The binder covers a mostly helical face of the bacterial ribosome-associated translation inhibitor RaiA, where exposed phenylalanines lie among acidic side chains and lysines.

The target's sequence: MPVRIDAKGSKLSDSTKDHIEDSCTKLNNFFDKITDIEVILDTQEKHKHATTVEVVIRVPNQRLAGKGETVDGNLFKAIDEAIAKAETQLKKHHDKLLDHR

The starting design, a helical minibinder of 65 residues: VAELFRSLDSETQSYIYSQLRWLALVAYEARRRGASRRERRRIFRRALALSIRQFRRFLRRRAAQ

Structure prediction before any mutation:
């Protein structure tokens, strides 16, 4: 499963890249239909402590997304927030597929 | 154990929290979907093994920096 990381306005540390990749591996292990994951990080030049993170999960015929934003400059927390929101969308999608009414 | 966790840097703390949150989600979802006790145990053991492997790699890479 390919994972793409697109960082704008800042450089990512090796630790941050590891966190993203490890989290995406866990998603793939939990949801076996994921085709790819894209993680987009965008740091506003005017406010260097504010980074938005968007996680886009693609499954067959659908695109599911979650967003997070840094608080106090903690990028790991922003990544976790974006992933958690995308997981919620993925879980809702998966639950609908299992509903046989 | 709490003293050791608090001595870690904020990135490592966040990484551990993420692992624990995922393990809790795995256990919760298996139960919610009606998996048997045996199957829930198997699912959790797999998730835990993955978390341990990822955490060991994370620590090893940070030590190499």
């Amino acid at each position: 499963m390919p994972v793409r990381i697109d960082a704008k306005g800042s450089k990512l540390s090796d630790s941050t890249k590891d966190h993203i990749e490890d989290s995406c591996t866990k998603l793939n292990n939990f949801f076996d239909k994921i085709t790819d994951i894209e993680v987009i990080l965008d740091t506003q030049e005017k406010h260097k402590h504010a980074t938005t993170v968007e996680v886009v999960i693609r499954v067959p015929n659908q695109r599911l997304a979650g967003k997070g934003e840094t608080v106090d400059g903690n990028l790991f927390k922003a990544i976790d927030e974006a992933i958690a929101k995308a997981e919620t969308q993925l879980k809702k999608h998966h639950d609908k597929l299992l509903d046989h009414r | 154990v709490a003293e050791l966790f608090r001595s870690l840097d904020s990135e490592t703390q966040s990484y551990i929290y993420s692992q624990l949150r995922w393990l809790a989600l795995v256990a919760y979802e298996a139960r919610r979907r009606g998996a048997s006790r045996r199957e829930r145990r198997r699912i959790f053991r797999r998730a835990l093994a993955l978390s341990i492997r990822q955490f060991r790699r994370f620590l090893r890479r940070r030590a190499a920096q």

All structures and binding effects here are computed predictions, not laboratory results. Each mutant is made from the best design so far and compared with it. Swapped residues belong to the binder, and the partners they touch belong to the target.

Q: Glutamate 29, in helix 2, lies against the target's Phe30 and forms a salt bridge with Lys91. Does swapping it to threonine retain, exceed or fall short of the starting design's binding?

A: Predicted binding exceeds it, and the swap is kept. Thr29 only grazes Phe31 and His94, but the binder's Arg21 gains a salt bridge to Asp80, its Leu25 reaches Phe31, and its Glu11 replaces its Arg62 in bonding to Ser15. The smaller side chain may let the helix settle better.

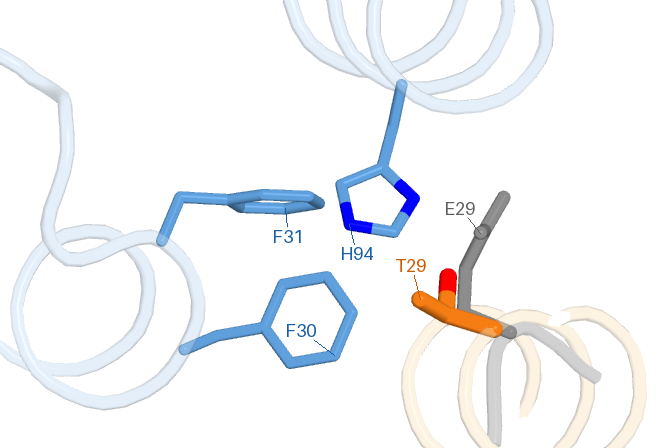
Glutamate 29 (gray, overlaid on the new pose) to threonine (orange), with the target's Phe30, Phe31 and His94 in blue. Only one of the repeated predictions is pictured each time, with dashes for its possible hydrogen bonds; only those that persist from model to model count as bonds in the text.

Q: Arginine 21, in helix 2, pairs with Asp80 and Glu87 and rests on Ala84. How does swapping it to leucine affect the thermodynamic favourability of binding?

A: Computed favourability drops sharply, and no reliable pose emerges. Leucine cannot form either salt bridge, which probably accounts for the loss.

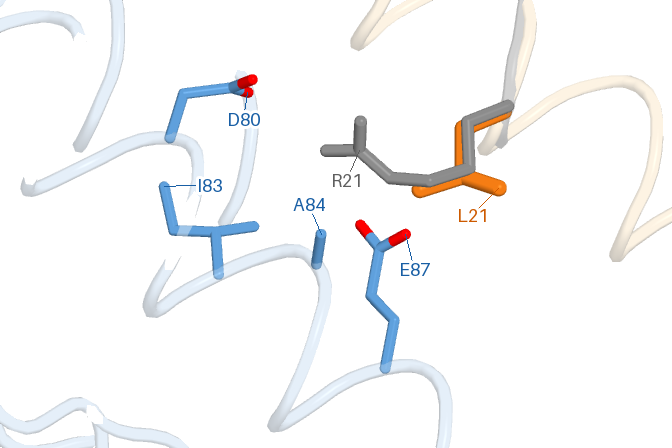
Arginine 21 to leucine, overlaid on the earlier pose, with the target's Asp80, Ala84 and Glu87.

Q: Valine 26, in helix 2, touches Phe30. Would a swap to tyrosine outcompete the best design so far?

A: No, it is predicted to lose badly, with its placement on the target uncertain. A large ring may not fit where the compact valine sits.

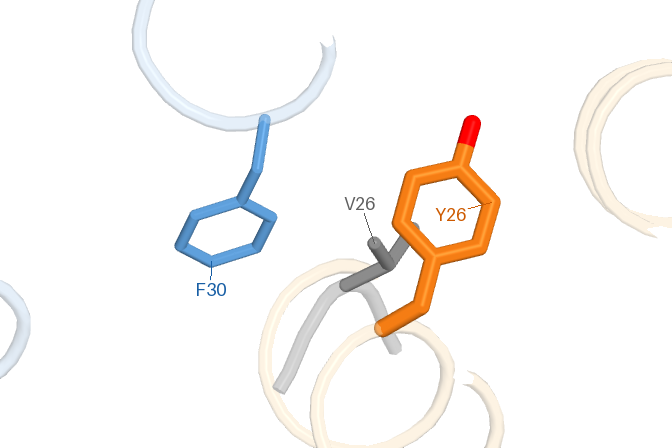
Valine 26 to tyrosine, beside the target's Phe30.

Q: Suppose I swap leucine 25 to valine in helix 2, where the leucine meets Phe31 and Lys91. What happens to binding?

A: Predicted binding decreases greatly, leaving no dependable pose. Valine is shorter and branches next to the backbone, so it may both miss these partners and suit the helix less well.

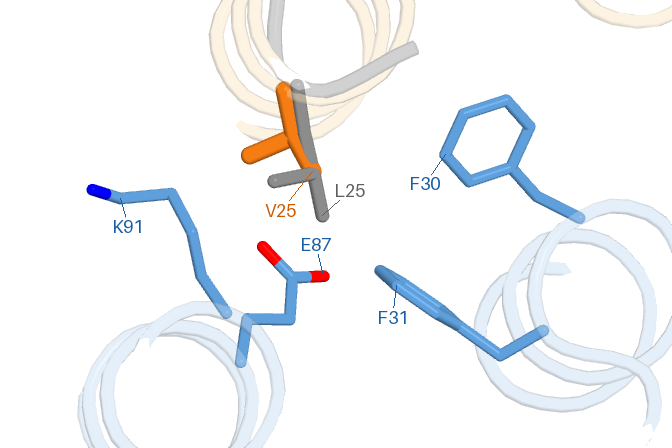
Leucine 25 to valine, near the target's Phe31, Glu87 and Lys91.

Q: Arginine 21 bridges Asp80 and Glu87. Does swapping it to tyrosine match, exceed or fall short of the best design so far?

A: It falls far short in the prediction and cannot be placed with confidence. Tyrosine offers bulk and a hydroxyl but, like leucine, no positive charge, which seems to be what this acidic pair needs.

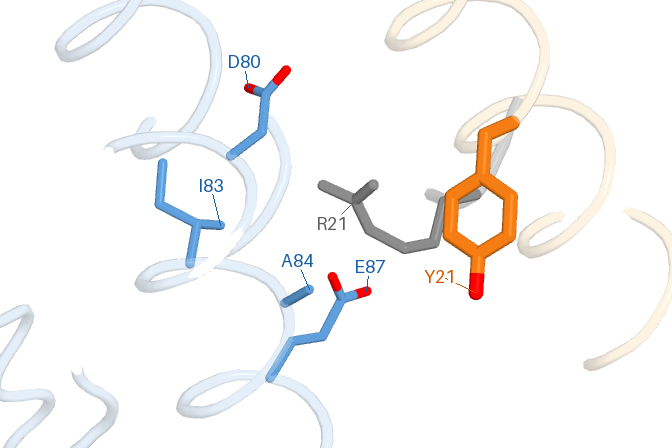
Arginine 21 to tyrosine, with the target's Asp80, Ala84 and Glu87.

Q: Arginine 6, in helix 1, has no lasting contact with the target. How does a swap to glutamate affect the favourability of binding?

A: Modelled favourability goes down. Glu6 finds no partner either, while the binder's Tyr15 loses its contact with Phe76. No contact at position 6 explains this result.

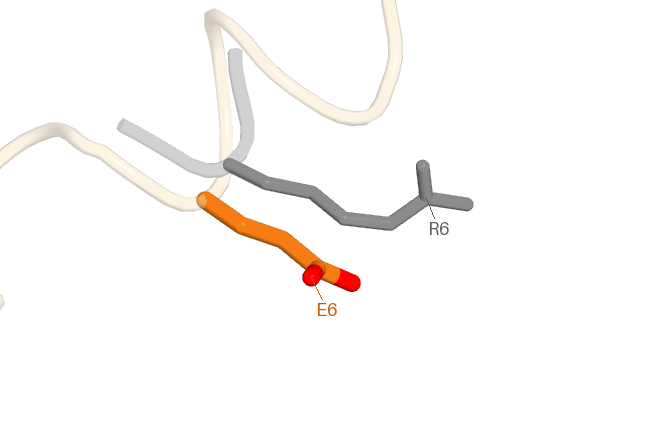
Arginine 6 to glutamate, with no target residue near enough to draw.

Q: Tryptophan 22, in helix 2, lies against Lys26 and Phe30 and hydrogen-bonds to the Lys26 backbone. Would a swap to tyrosine win a competition for the target?

A: No, it is expected to lose. Tyr22 keeps only the packing against Lys26. The binder's Ser18 gains a hydrogen bond to Ser23, but its Tyr15, Gln19 and Val26 all lose packing. Poorer coverage of the target's Phe30 is a plausible cause.

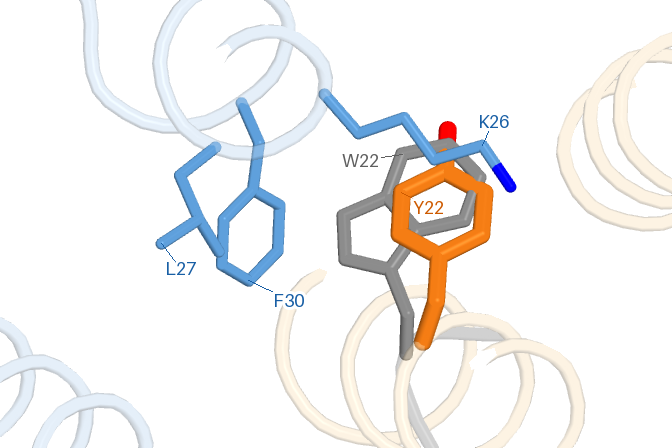
Tryptophan 22 to tyrosine, with the target's Lys26, Leu27 and Phe30.

Q: Serine 14, in helix 2, touches Phe76. What happens to binding if I swap it to isoleucine?

A: Predicted binding increases, and the swap carries forward. Ile14 keeps Phe76 and also reaches Lys77 and Asp80, probably burying surface that serine leaves open.

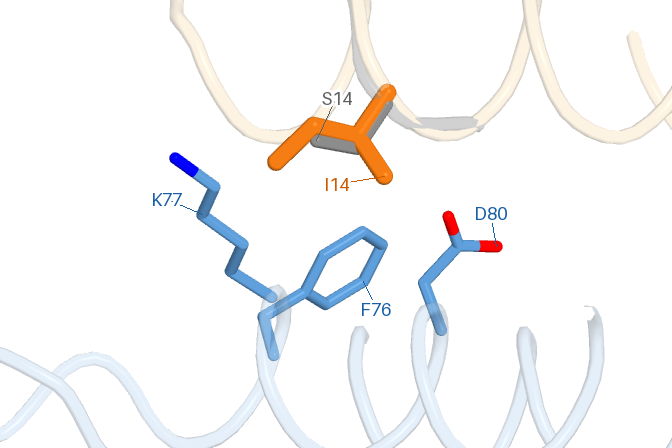
Serine 14 to isoleucine, with the target's Phe76, Lys77 and Asp80.

Q: Serine 18, in helix 2, brushes His19, Ser23, Lys26 and Asp80. Does a swap to leucine retain, exceed or fall short of the current binding?

A: Modelled binding falls far short, with no trustworthy pose. The serine appears to occupy a tight, polar gap with too little room for leucine.

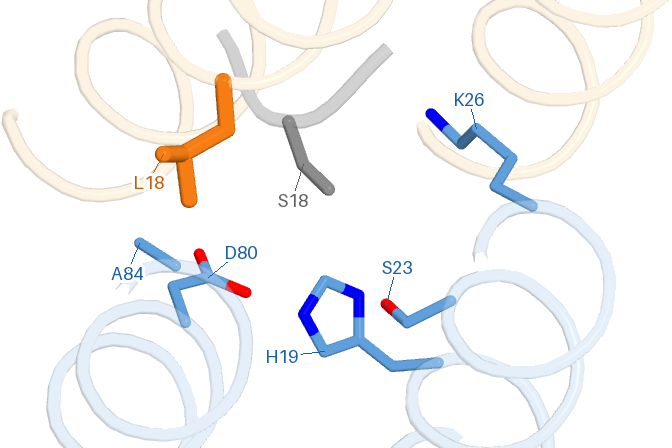
Serine 18 to leucine, among the target's His19, Ser23, Lys26 and Asp80.

Q: Arginine 32, in helix 2, forms salt bridges with Asp95 and Asp99 and touches Leu98, while arginine 57, in helix 3, skims Asp22. How does favourability respond to swapping arginine 32 to tyrosine and arginine 57 to lysine together?

A: It is predicted to go down. Tyr32 lies against Asp95 and Leu98 and hydrogen-bonds to Asp99, and Lys57 has no stable partner. The lost salt bridges are a likely cost, though neither swap is tested alone.

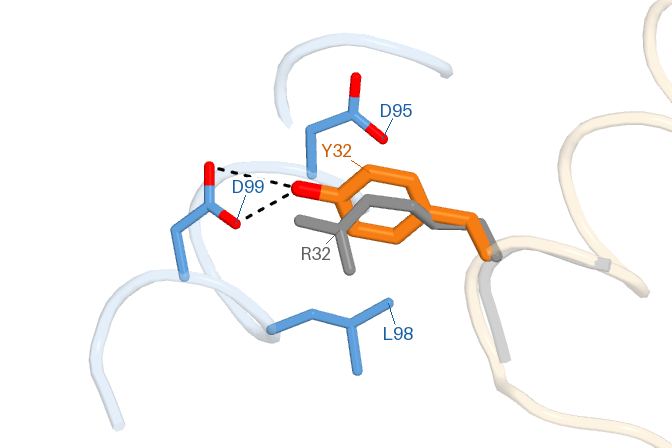
Arginine 32 to tyrosine, with the target's Asp95, Leu98 and Asp99.

Q: Glutamine 19, in helix 2, touches Lys26 and hydrogen-bonds to it. Would a swap to aspartate outcompete the best design so far?

A: Yes, it is predicted to, and the swap is kept. Asp19 forms a salt bridge with Lys26, and this charge pairing probably drives the gain. The binder also picks up hydrogen bonds from Trp22 to the Lys26 backbone and from Arg62 to Ser15, and its Arg33 meets Leu98.

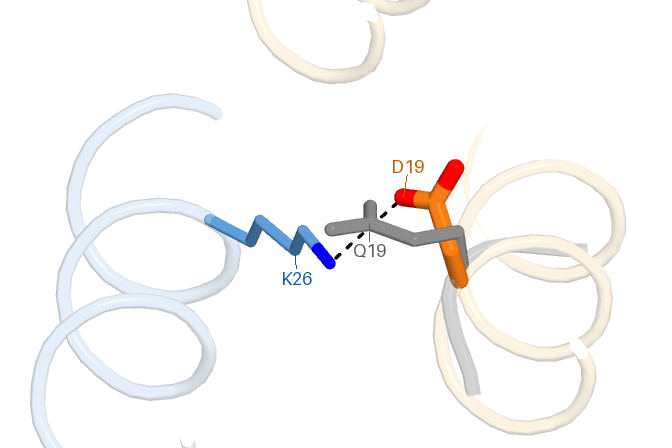
Glutamine 19 to aspartate, beside the target's Lys26.

Q: Glutamine 54, in helix 3, contacts Asp22 and Lys26 and hydrogen-bonds to the Asp22 backbone. If I swap it to tryptophan, what happens to binding?

A: Predicted binding stays about level, so the swap is not kept. Trp54 rests on Thr25 and Lys26 without that hydrogen bond, and helix 2 gains some contacts while losing others. These changes seem to cancel.

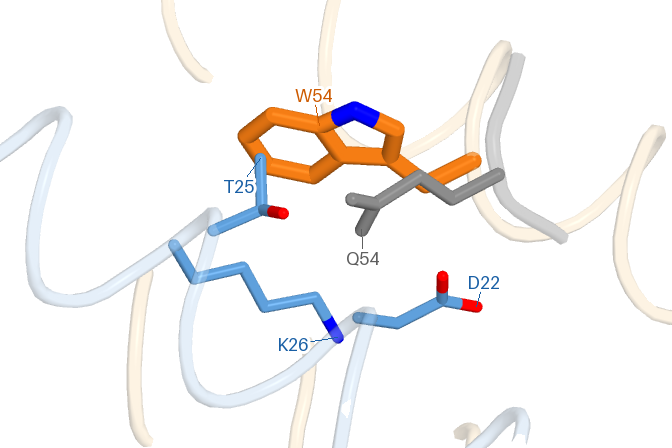
Glutamine 54 to tryptophan, with the target's Asp22, Thr25 and Lys26.

Q: Serine 51, in helix 3, has no regular partner. Does a swap to alanine retain, exceed or fall short of the current binding?

A: It roughly retains the computed binding, and serine stays. Ala51 just brushes Lys26, while the binder's Gln54 gains a hydrogen bond to Lys26 and its Leu50 leaves Thr25. The position looks peripheral.

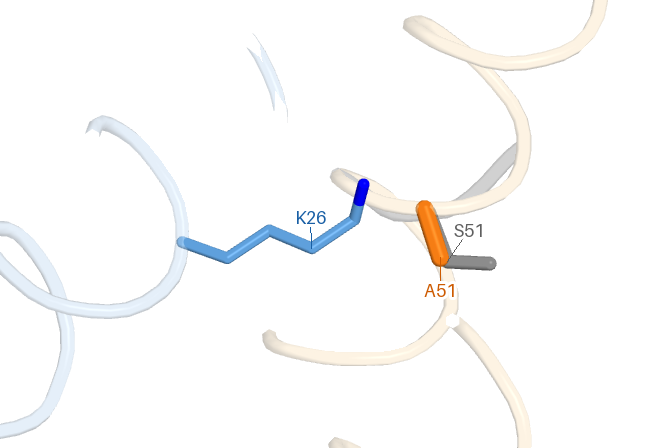
Serine 51 to alanine, near the target's Lys26.

Q: Leucine 25 now sits against Phe31, Glu87 and Lys91. How does a swap to asparagine affect the favourability of binding?

A: Predicted favourability is essentially unaffected, so leucine remains. Asn25 contacts Phe30 and Lys91 and hydrogen-bonds to Glu87 and Lys91, as a few contacts shift elsewhere. Polar bonds may make up for lost hydrophobic packing, and asparagine, unlike valine, branches at the same point as leucine.

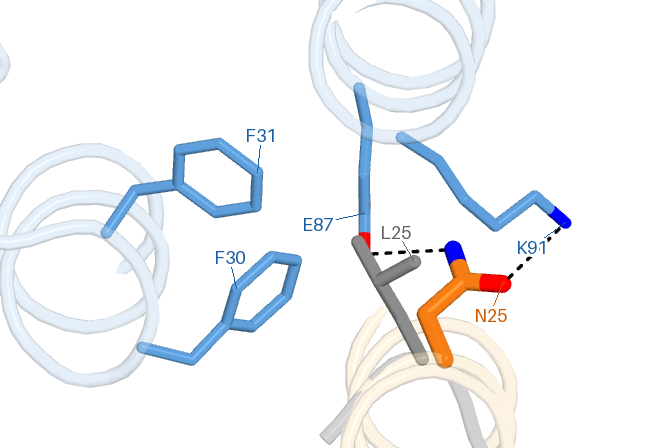
Leucine 25 to asparagine, with the target's Phe30, Phe31, Glu87 and Lys91.

Q: Glutamate 11, in helix 2, hydrogen-bonds to Ser15 and touches Phe76. Would a swap to aspartate outcompete the best design so far?

A: Plausibly not, as the two are predicted to be evenly matched, and glutamate stays. The shorter Asp11 keeps Phe76 but loses Ser15. The binder's Tyr15 regains Phe76, perhaps compensating.

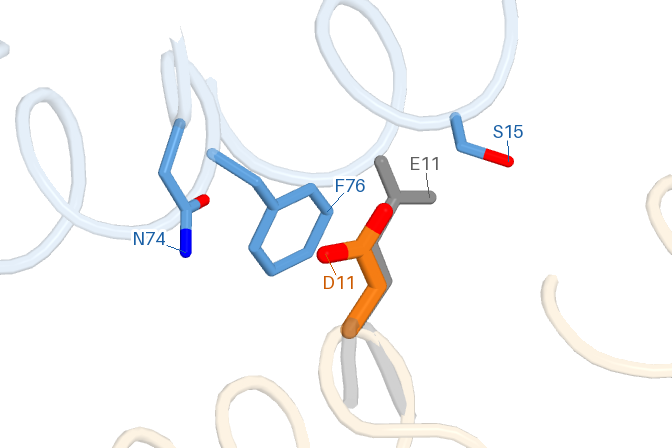
Glutamate 11 to aspartate, with the target's Ser15, Asn74 and Phe76.

Q: Isoleucine 14 touches Phe76, Lys77 and Asp80, and leucine 25 touches Phe31, Glu87 and Lys91. What happens if I swap isoleucine 14 to glutamate and leucine 25 to tyrosine?

A: Modelled binding decreases. Glu14 packs only against Lys77 and brings its negative charge close to Asp80, which loses its bonds to the binder's Ser18 and Arg21. Tyr25 meets Phe30, Phe31 and Lys91 and hydrogen-bonds to His94 and Asp95. Repulsion at Asp80 may outweigh these new bonds, but the two effects cannot be separated.

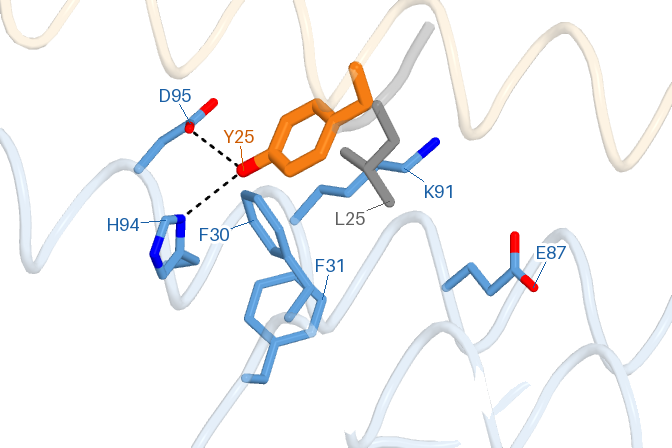
Leucine 25 to tyrosine, with the target's Phe30, Phe31, Lys91, His94 and Asp95.

Q: In helix 2, tryptophan 22 contacts Lys26 and Phe30 and bonds to the Lys26 backbone, while arginine 33 touches Leu98. Does swapping tryptophan 22 to phenylalanine and arginine 33 to alanine retain, exceed or fall short of the current binding?

A: Predicted binding exceeds it, and both swaps are kept. Phe22 gives up the hydrogen bond but nestles against Lys26, Leu27 and Phe30, and Ala33 only skims His94, Leu98 and Arg101. The binder's Thr29 gains packing against His94, while a few other contacts lapse. A ring without tyrosine's hydroxyl may suit this nonpolar patch, though neither swap can take sole credit.

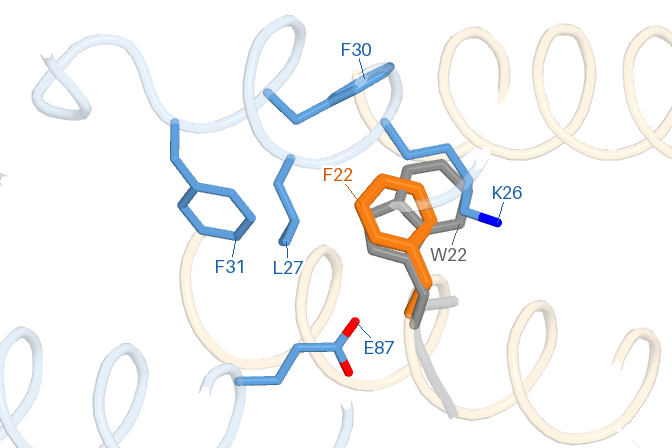
Tryptophan 22 to phenylalanine, with the target's Lys26, Leu27 and Phe30.

Q: Tyrosine 17, in helix 2, makes no persistent target contact. How does a swap to alanine affect favourability?

A: Computed favourability hardly changes, and the mutant is set aside. Ala17 has no partner either, suggesting that the ring adds little to the interface.

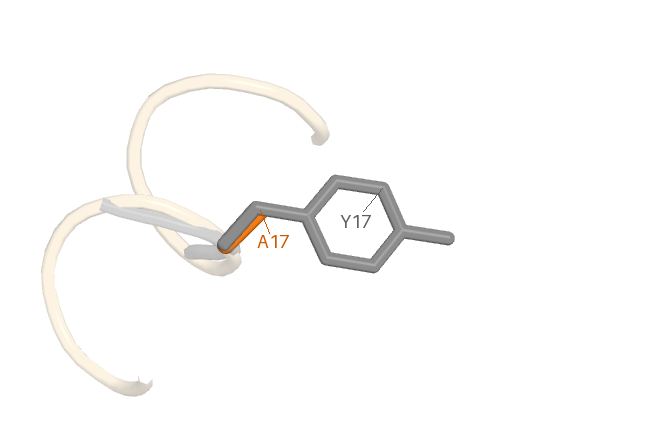
Tyrosine 17 to alanine, with no target residue close enough to show.

Q: Arginine 46, in helix 3, rests on Phe30 and hydrogen-bonds to the Asn29 backbone. Would a swap to valine outcompete the best design so far?

A: Probably not, since they look about equal in the prediction, and arginine stays. Val46 still touches Phe30 but lacks the hydrogen bond, and the binder's Val26 loses Phe31. Neither loss appears to matter much.

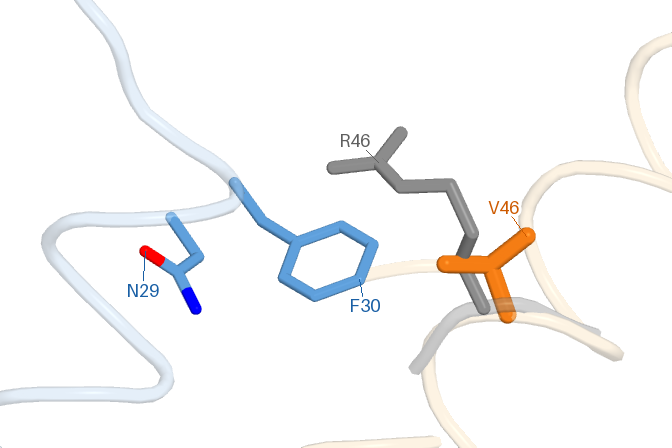
Arginine 46 to valine, with the target's Asn29 and Phe30.

The best design overall combines glutamate 29 to threonine, serine 14 to isoleucine, glutamine 19 to aspartate, tryptophan 22 to phenylalanine and arginine 33 to alanine. It is predicted to bind far better than the starting design, through a confidently modelled interface.

Its sequence: VAELFRSLDSETQIYIYSDLRFLALVAYTARRAGASRRERRRIFRRALALSIRQFRRFLRRRAAQ

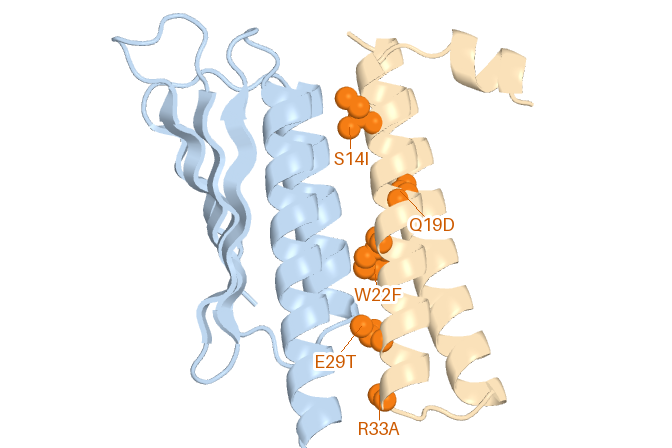
The final complex, with the target pale blue, the binder pale orange and side chains that differ from the start as orange spheres.

Against this target, the predictions favour a binder whose helix 2 matches charges and covers the exposed phenylalanines. The charge pairs, binder first, are Arg21 with Asp80 and Glu87, Asp19 with Lys26, and probably Arg32 with Asp95 and Asp99. For packing, they favour isoleucine at binder position 14 against the target's Phe76. Around the target's Phe30 and Phe31 they favour phenylalanine at 22 (tested only alongside alanine at 33), leucine or asparagine at 25, and compact valine and threonine at 26 and 29. Helix 3 adds salt bridges from Arg57 and Arg61 to the target's Asp22 and Asp18, and tolerates the swaps tried at 46, 51 and 54.

The predictions weigh most heavily against removing the binder's positive charge at 21, adding bulk at 18 or 26, and placing valine at 25. They also disfavour tyrosine at 22, glutamate at 6 and, less certainly, an acid at 14 beside the target's Asp80.